# An antibody Fv against ribulose-phosphate 3-epimerase

On bacterial ribulose-phosphate 3-epimerase, the starting antibody covers a glycine-rich loop bearing a phenylalanine, neighbouring strands and a pair of glutamates. All structures and binding outcomes here are computed predictions, not measurements.

Target: MITVHVEAEHDVAETLRRIREAGCQAGLALNPATPFEAAIPFLDQIDLLLCMTVVPGFGGQAFMAEVLPKISAAAAYRDQHGLSYHIEVDGGIVTETAGRCGQAGANVMVAGSSTFRAPDMAAAVAQIREA

Starting binder: VH: EVQLVESGAEVKKPGASVKVSCKASGYNFIYSMITWVRQAPGQGLEWMGWIYVINGMTNYAQRLQGRVTMTTDTSTSTAYMELRSLRSDDTAVYYCARLVQFYHGTVHGVIYPWGQGTLVTVSS VL: DIQMTQSPSSLSASVGDRVTITCRASQSIDDYLNWYQQKPGKAPKLLISAASSLQSGVPSRFSGSGSGTDFTLTISSLQPDDFATYYCQQQWDYSLTFGQGTKLEIK

Structure prediction before any mutation:
């Protein structure tokens, strides 16, 4: 899978097309301050939407809870339009914040160098709720 | 080609203010972060702060809190840095630079490219 | 703010020498460390990102290493064009502090 930022300095639509023509799955990333609406033109071309939960380019940053409504909007839009992209989060992900993102509709979590997938996410979210 | 072009050199008296401009071209300005770094004659680089253009979020160096304001004008793709209550030790070259954000996990952020620098001289 | 301390502050070396400049962070910054080269009258030039990633167009005699608090910039065989001041800069937190610089002079 190859993920590109919607904010990138290239033709995002063309780049997504080339990724898929190469036989790769395509992902699209949004920085925290970028509204969900910026992703809408590309959502039928992607397999994964990444909602950054910290400002990229820095380490050690705290989770930005103000991204949670964007995650919810992405989940609602997907369901309303019959789309199938996964929703990934990256930045400040620990047990507590993973639970919050899962409740908002994220199903892939990046914690440091680790990534949780949909089945692993359901188990992790259930554990957080049961604990 | 990404370019940052700064306003011309300035001479100010102590107690005055200066506002340096930084016009960006060659990339999508609204999604960028702009940082300001100054360098006094014969001294090292001192980070002053950054601004995230899309939402106006700023972070300033502690030593400059209360004296510095960073703003942008998206209609002209221009960043501004204003430093108030100038002192003689504010004499420096003031650089604007793009604070590049890289995609998650594969590239770390860097300061690149830099403007040509603006000399601000504060003297009585 | 995270303090960045470079050593040495200045260094004299001959063409062909191996040169090592160190940078220490006041707390762990993982590998969020960049190196810049600055020549008199010019803006800084990015050399290395992420502690060890060489920027395009930078000669292979430059290398960076380290993680956590201790970082090293190495020039394996010093050339006349390498006469400059070198800065480390952390990008771990939102403050982008620089080291005080190391001035490299040719003997």
């Amino acid at each position: 899978m190859i993920t590109v930022h919607v904010e990138a300095e290239h033709d995002v639509a063309e780049t997504l097309r080339r990724i898929r023509e190469a036989g790769c799955q395509a992902g699209l990333a949004l920085n925290p301050a970028t509204p969900f609406e910026a992703a809408i033109p590309f959502l039928d071309q992607i397999d994964l939407l990444l909602c950054m939960t910290v400002v990229p380019g820095f380490g050690g940053q705290a989770f930005m809870a103000e991204v949670l409504p964007k995650i919810s909007a992405a989940a609602a839009y997907r369901d309303q339009h019959g789309l199938s992209y996964h929703i990934e989060v990256d930045g400040g992900i620990v047990t507590e914040t993973a639970g919050r993102c899962g409740q908002a509709g994220a199903n892939v979590m990046v914690a440091g160098s680790s990534t949780f997938r949909a089945p692993d996410m359901a188990a992790a979210v259930a554990q957080i709720r049961e604990a | 080609e990404v370019q940052l072009v700064e306003s011309g050199a300035e001479v100010k008296k102590p107690g005055a203010s200066v506002k340096v401009s930084c016009k960006a071209s060659g990339y999508n300005f609204i999604y960028s972060m702009i940082t300001w770094v100054r360098q006094a004659p014969g001294q090292g680089l001192e980070w002053m702060g950054w601004i995230y253009v899309i939402n106006g979020m700023t972070n300033y160096a502690q030593r400059l809190q209360g004296r510095v304001t960073m703003t942008t004008d998206t209609s002209t793709s221009t960043a501004y840095m204003e430093l108030r209550s100038l002192r003689s030790d504010d004499t420096a070259v003031y650089y604007c630079a793009r604070l590049v954000q890289f995609y998650h996990g594969t590239v770390h952020g860097v300061i690149y490219p830099w403007g040509q620098g603006t000399l601000v001289t504060v003297s009585s | 703010d995270i303090q960045m301390t470079q050593s040495p502050s200045s260094l004299s070396a001959s063409v062909g020498d191996r040169v090592t400049i160190t940078c220490r962070a006041s707390q762990s910054i993982d590998d969020y460390l960049n190196w810049y080269q600055q020549k008199p009258g010019k803006a800084p030039k990015l050399l290395i990102s992420a502690a060890s990633s060489l920027q395009s167009g930078v000669p292979s005699r430059f290398s960076g290493s380290g993680s956590g608090t201790d970082f090293t910039l190495t020039i394996s065989s010093l050339q006349p064009d390498d006469f400059a001041t070198y800065y480390c800069q952390q990008q771990w937190d939102y403050s982008l502090t620089f080291g005080q610089g190391t001035k490299l002079e040719i003997k």

Numbering is sequential along each chain. Binder residues are marked VH or VL; unmarked residues belong to the target.

## Design 1: VL p.Tyr94Phe

VL Tyr94 rests against Val55, Phe58 and Gln61. Is predicted binding worse or better with phenylalanine?

Result: Better; this becomes the running best. The ring keeps the same partners, suggesting that the hydroxyl is dispensable on this largely nonpolar patch.

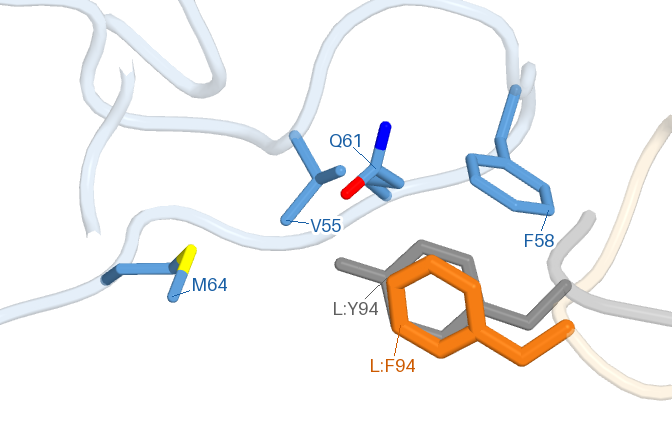
VL p.Tyr94Phe, with the old side chain gray, the new one orange, and target Val55, Phe58 and Gln61 blue. Dashes in these pictures mark polar contacts in a single prediction; only those that persist from model to model count as bonds in the text.

## Design 2: VH p.Tyr27His, p.Tyr31Leu, p.Tyr103Ile; VL p.Tyr32His

These tyrosines touch, respectively, Glu9, Glu7, a patch including His5 and Met52, and Phe58 with Gly59. Is this variant a predicted improvement?

Result: No, a large step backward. No reliable pose emerges, so contacts cannot explain the loss.

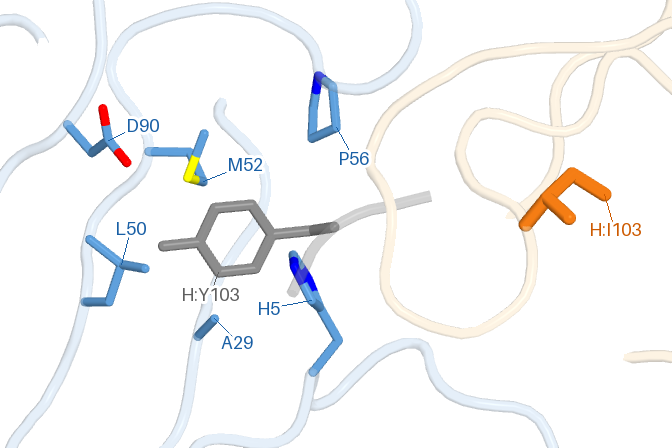
VH p.Tyr103Ile, laid onto the earlier pose near His5, Leu50 and Met52.

## Design 3: VH p.Gln101Met, p.Val107Ile

VH Gln101 lies against Pro56 and hydrogen-bonds to its backbone; VH Val107 grazes Gly57. Is modelled binding impaired by these replacements?

Result: Not at all; it is enhanced, and both carry forward. VH Met101 meets Pro56 without the hydrogen bond, while VH Ile107 makes no lasting contact. Methionine may suit proline's nonpolar ring, though neither replacement is isolated.

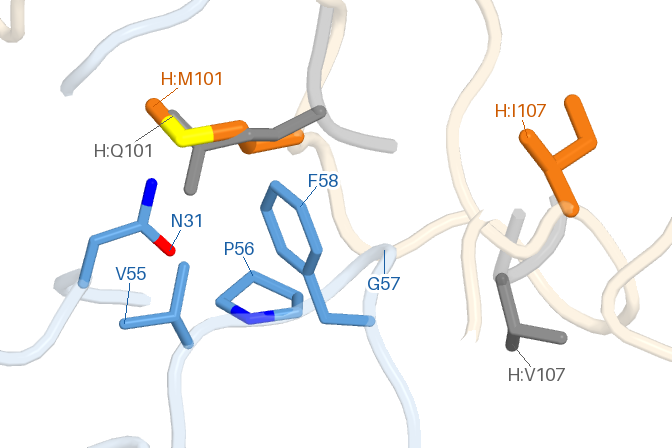
VH p.Gln101Met and p.Val107Ile with Pro56 and Gly57.

## Design 4: VH p.Gly26Arg, p.Tyr31Phe; VL p.Phe94Ile, p.Leu96Phe

VH Gly26 has no regular partner, VH Tyr31 touches Glu7, and both VL residues meet Phe58. Do these replacements affect predicted binding at all?

Result: Yes, they weaken it greatly. Reshaping the surroundings of Phe58 may be costly, but without a dependable pose the cause stays open.

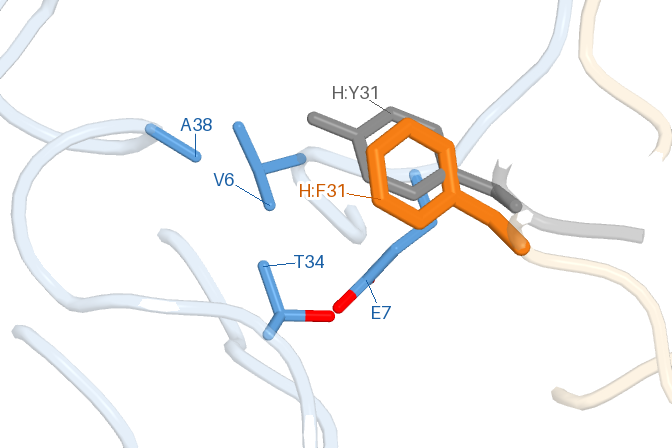
VH p.Tyr31Phe with Glu7 and Thr34.

## Design 5: VH p.His108Gly

VH His108, in CDR-H3, only brushes Gly57. Is computed binding worse or better with glycine?

Result: Better, and it is kept. Glycine also brushes Gly57, but the pose shifts: VH Val2 reaches Glu9 and VH Met101 reaches Val55. A smaller, more flexible residue may let the loop settle.

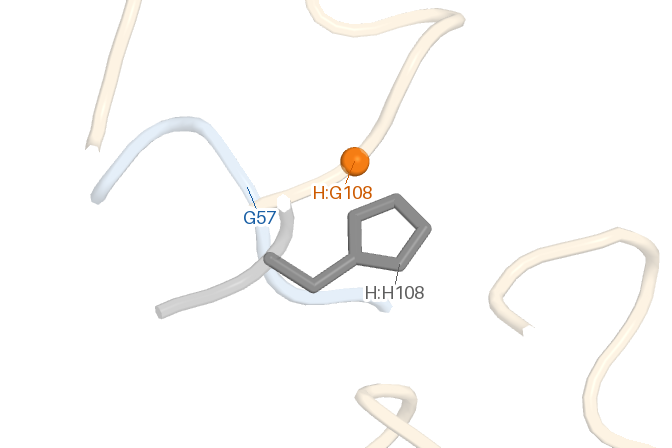
VH p.His108Gly with Gly57.

## Design 6: VH p.Tyr52Trp, p.Gly109Pro

VH Tyr52, in CDR-H2, contacts Ala33; VH Gly109 skims Gly57. Is this pair a predicted improvement over the running best?

Result: No, a large step backward. Tryptophan adds Pro32 and Val55, and proline presses against Gly57 and Phe58. However, VH Val2 and VH Tyr27 lose Glu9, which may outweigh those gains.

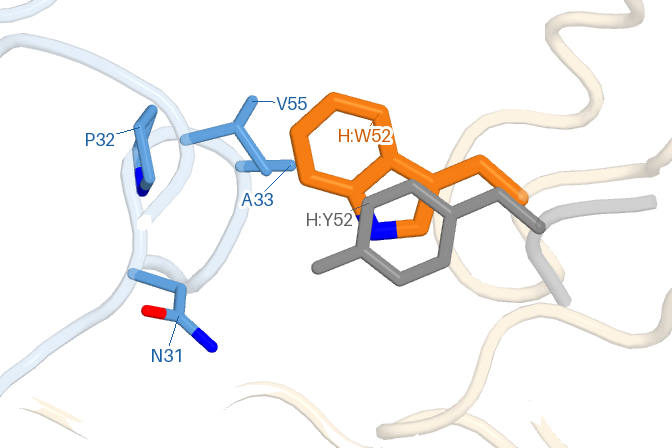
VH p.Tyr52Trp with Pro32, Ala33 and Val55.

## Design 7: VH p.Gly109Pro

The running best still has VH Gly109 skimming Gly57. Is predicted binding impaired by proline alone?

Result: Yes, impaired. Proline again meets Gly57 and Phe58, so added contact is not enough. Its rigid backbone may fit this version of CDR-H3 poorly.

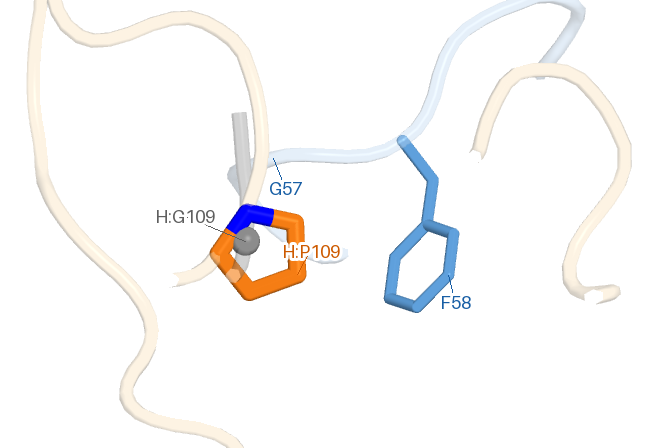
VH p.Gly109Pro with Gly57 and Phe58.

## Design 8: VH p.Tyr103Asn, p.Ile111Lys

VH Tyr103 now touches His5 and Met121; VH Ile111 has no stable contact. Do these replacements do anything to modelled binding?

Result: Yes, they weaken it sharply. Asparagine hydrogen-bonds to His5 and touches Met52, while lysine barely reaches Glu9. The pose shifts and the contacts gained in design 5 disappear, possibly explaining the loss.

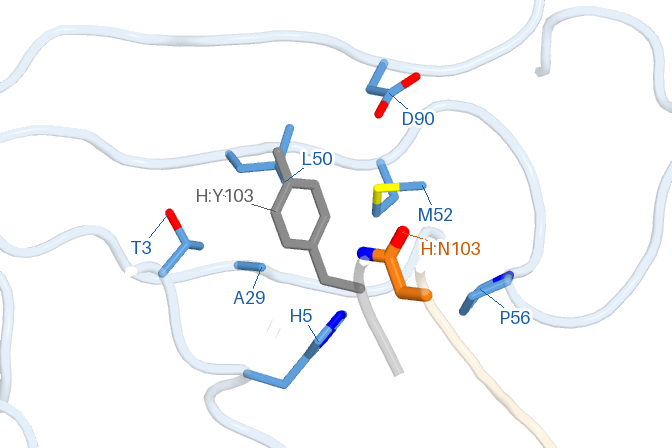
VH p.Tyr103Asn with His5 and Met52.

## Design 9: VH p.Tyr52Trp, p.Asn55Ala, p.Thr58Ile, p.Ile111Lys

VH Tyr52 contacts Ala33, VH Asn55 grazes it, and the other two lack steady partners. Is predicted binding worse or better with these replacements?

Result: Better; all four carry forward. In a shifted pose, VH Trp52 spans Pro32, Ala33, Val55 and Pro56, and VH Trp50 meets Phe58. The other replacements contribute little direct contact. The broader ring plausibly suits this nonpolar patch, but cannot take sole credit.

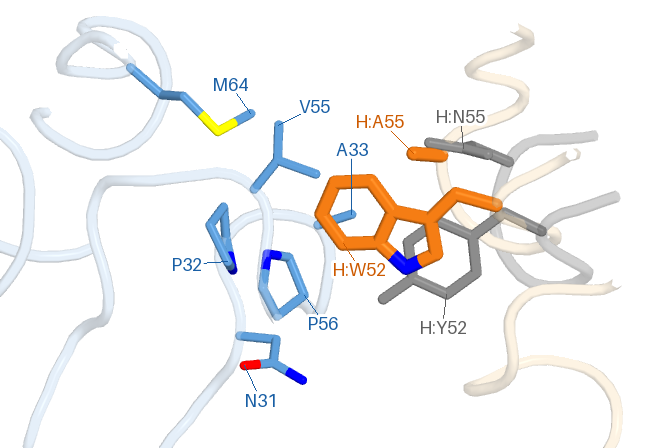
VH p.Tyr52Trp and p.Asn55Ala with Pro32, Ala33, Val55 and Pro56.

## Design 10: VL p.Phe94Ser

VL Phe94, in CDR-L3, covers Val55, Phe58 and Gln61. Is serine an improvement in expected binding?

Result: No, a step backward. Serine retains only Phe58 and is probably too small and polar to stand in for the ring.

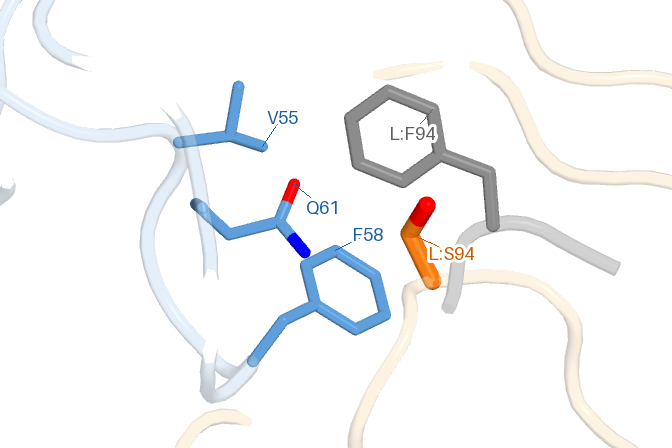
VL p.Phe94Ser with Val55, Phe58 and Gln61.

## Design 11: VL p.Gln91Asn

VL Gln91 hydrogen-bonds to the Gly57 backbone and leans on Phe58. Is computed binding impaired by the shorter amide?

Result: Yes, impaired. Asparagine keeps the hydrogen bond, but the pose shifts, and both it and VH Trp50 lose Phe58. Glutamine's extra length seems to allow bonding and packing together.

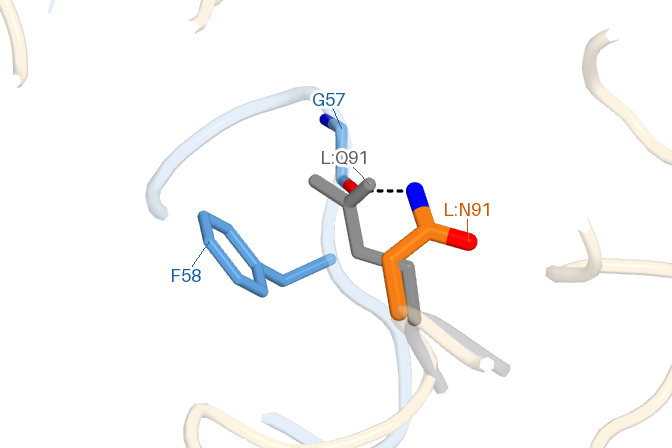
VL p.Gln91Asn with Gly57 and Phe58.

## Design 12: VH p.Met33Ile, p.Tyr103Ser

VH Met33 sits against Pro56 and Phe58, and VH Tyr103 against His5. Do these replacements change predicted binding at all?

Result: Yes, they weaken it. Both new side chains only graze those partners, suggesting insufficient reach, though their effects cannot be separated.

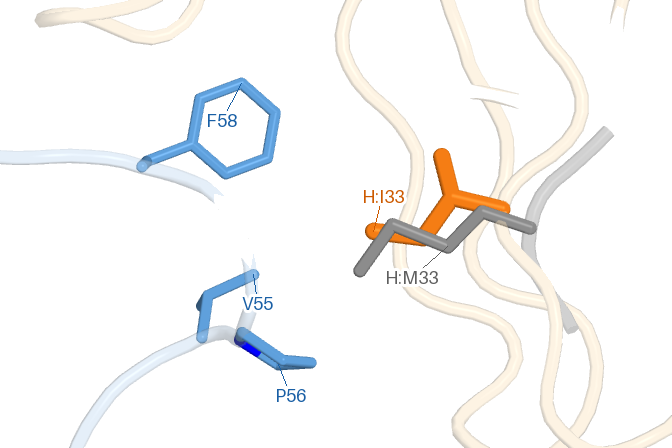
VH p.Met33Ile with Val55, Pro56 and Phe58.

## Design 13: VH p.Tyr103Asn, p.Gly109Pro; VL p.Trp92Tyr, p.Leu96Val

VH Tyr103 touches His5, and VH Gly109 now lacks a steady partner. VL Trp92 engages Gly59 through Gln61, and VL Leu96 meets Phe58. Is modelled binding worse or better with this combination?

Result: Better; it becomes the running best. The pose shifts. VH Asn103 hydrogen-bonds to His5 and Asn31, VH Pro109 rests on Ala8, and VH Phe102 and VH Thr106 gain hydrogen bonds to Gly57 and His5, respectively. VL Tyr92 keeps Gly59 and Gly60, while VL Val96 loses Phe58. Both VH replacements appear in earlier losing designs, so their value probably depends on the surrounding sequence and pose.

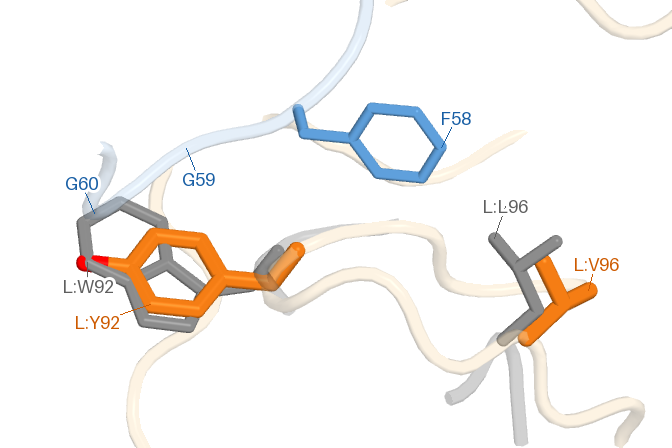
VL p.Trp92Tyr and p.Leu96Val with Phe58, Gly59 and Gly60.

## Design 14: VH p.Leu99Ile, p.Asn103Tyr; VL p.Tyr92Met, p.Asp93Tyr

VH Leu99 touches Phe58, and VH Asn103 bonds to His5 and Asn31. VL Tyr92 shares a backbone hydrogen bond with Gly59, which VL Asp93 brushes. Is this variant a predicted improvement?

Result: No, a large step backward. VH Ile99 keeps Phe58, and the Gly59 bond passes to VL Tyr93. VH Tyr103 lacks asparagine's hydrogen bonds and VH Phe102 loses its bond to Gly57, so a disrupted CDR-H3 network may contribute.

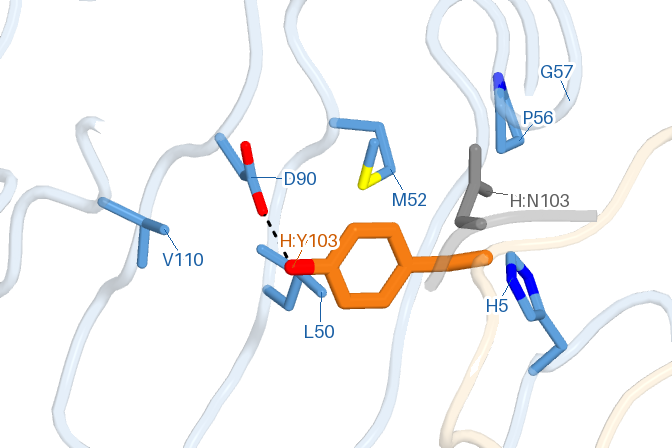
VH p.Asn103Tyr with His5, Met52 and Pro56.

## Design 15: VH p.Tyr31Asn, p.Pro109Lys

VH Tyr31 lies against Glu7 and Thr34, and VH Pro109 against Ala8. Is predicted binding impaired by these replacements?

Result: Yes, severely. Asparagine keeps only Glu7, lysine finds no lasting partner, and VH Thr106 and VH Ile107 lose hydrogen bonds to His5 and Thr3, respectively. Lost ring packing, a looser CDR-H3, or both could be responsible.

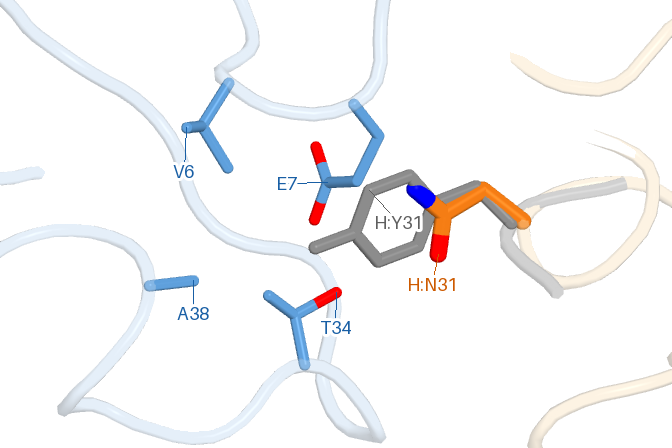
VH p.Tyr31Asn with Glu7 and Thr34.

## What this target wants from a binder

Design 13 is the overall best, with a confidently modelled interface and far better predicted binding than the start. It combines the replacements of designs 1, 3, 5, 9 and 13.

Final binder: VH: EVQLVESGAEVKKPGASVKVSCKASGYNFIYSMITWVRQAPGQGLEWMGWIWVIAGMINYAQRLQGRVTMTTDTSTSTAYMELRSLRSDDTAVYYCARLVMFNHGTIGPVKYPWGQGTLVTVSS VL: DIQMTQSPSSLSASVGDRVTITCRASQSIDDYLNWYQQKPGKAPKLLISAASSLQSGVPSRFSGSGSGTDFTLTISSLQPDDFATYYCQQQYDFSVTFGQGTKLEIK

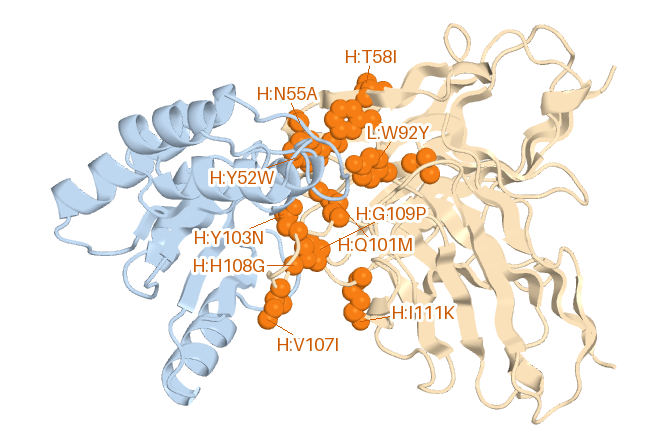
The final complex, with the target pale blue, the binder pale orange and changed side chains as orange spheres.

The predictions favor surrounding Phe58 with aromatic and nonpolar side chains: VH Met33, VH Trp50, VH Leu99, VL Tyr32 and VL Phe94. Single replacements give the clearest support to phenylalanine at VL 94, glutamine at VL 91 and glycine at VH 108.

In combination, they favor VH Trp52 and VH Met101 on the nonpolar patch around Pro56, and a small amide at VH 103 bonding to His5 and Asn31. Backbone hydrogen bonds from VH Phe102, VH Ile107 and VL Tyr92 secure the target's strand and glycine-rich loop. VH Tyr31 covers Glu7, and positively charged VH Arg98 pairs with Glu9.

They disfavor serine at VL 94 and a shorter amide at VL 91, and every design replacing VH Tyr31 fares far worse, though always alongside other changes. Avoid treating VH Asn103 or VH Pro109 as independent gains: the predictions favor them only together, alongside VL Tyr92 and VL Val96.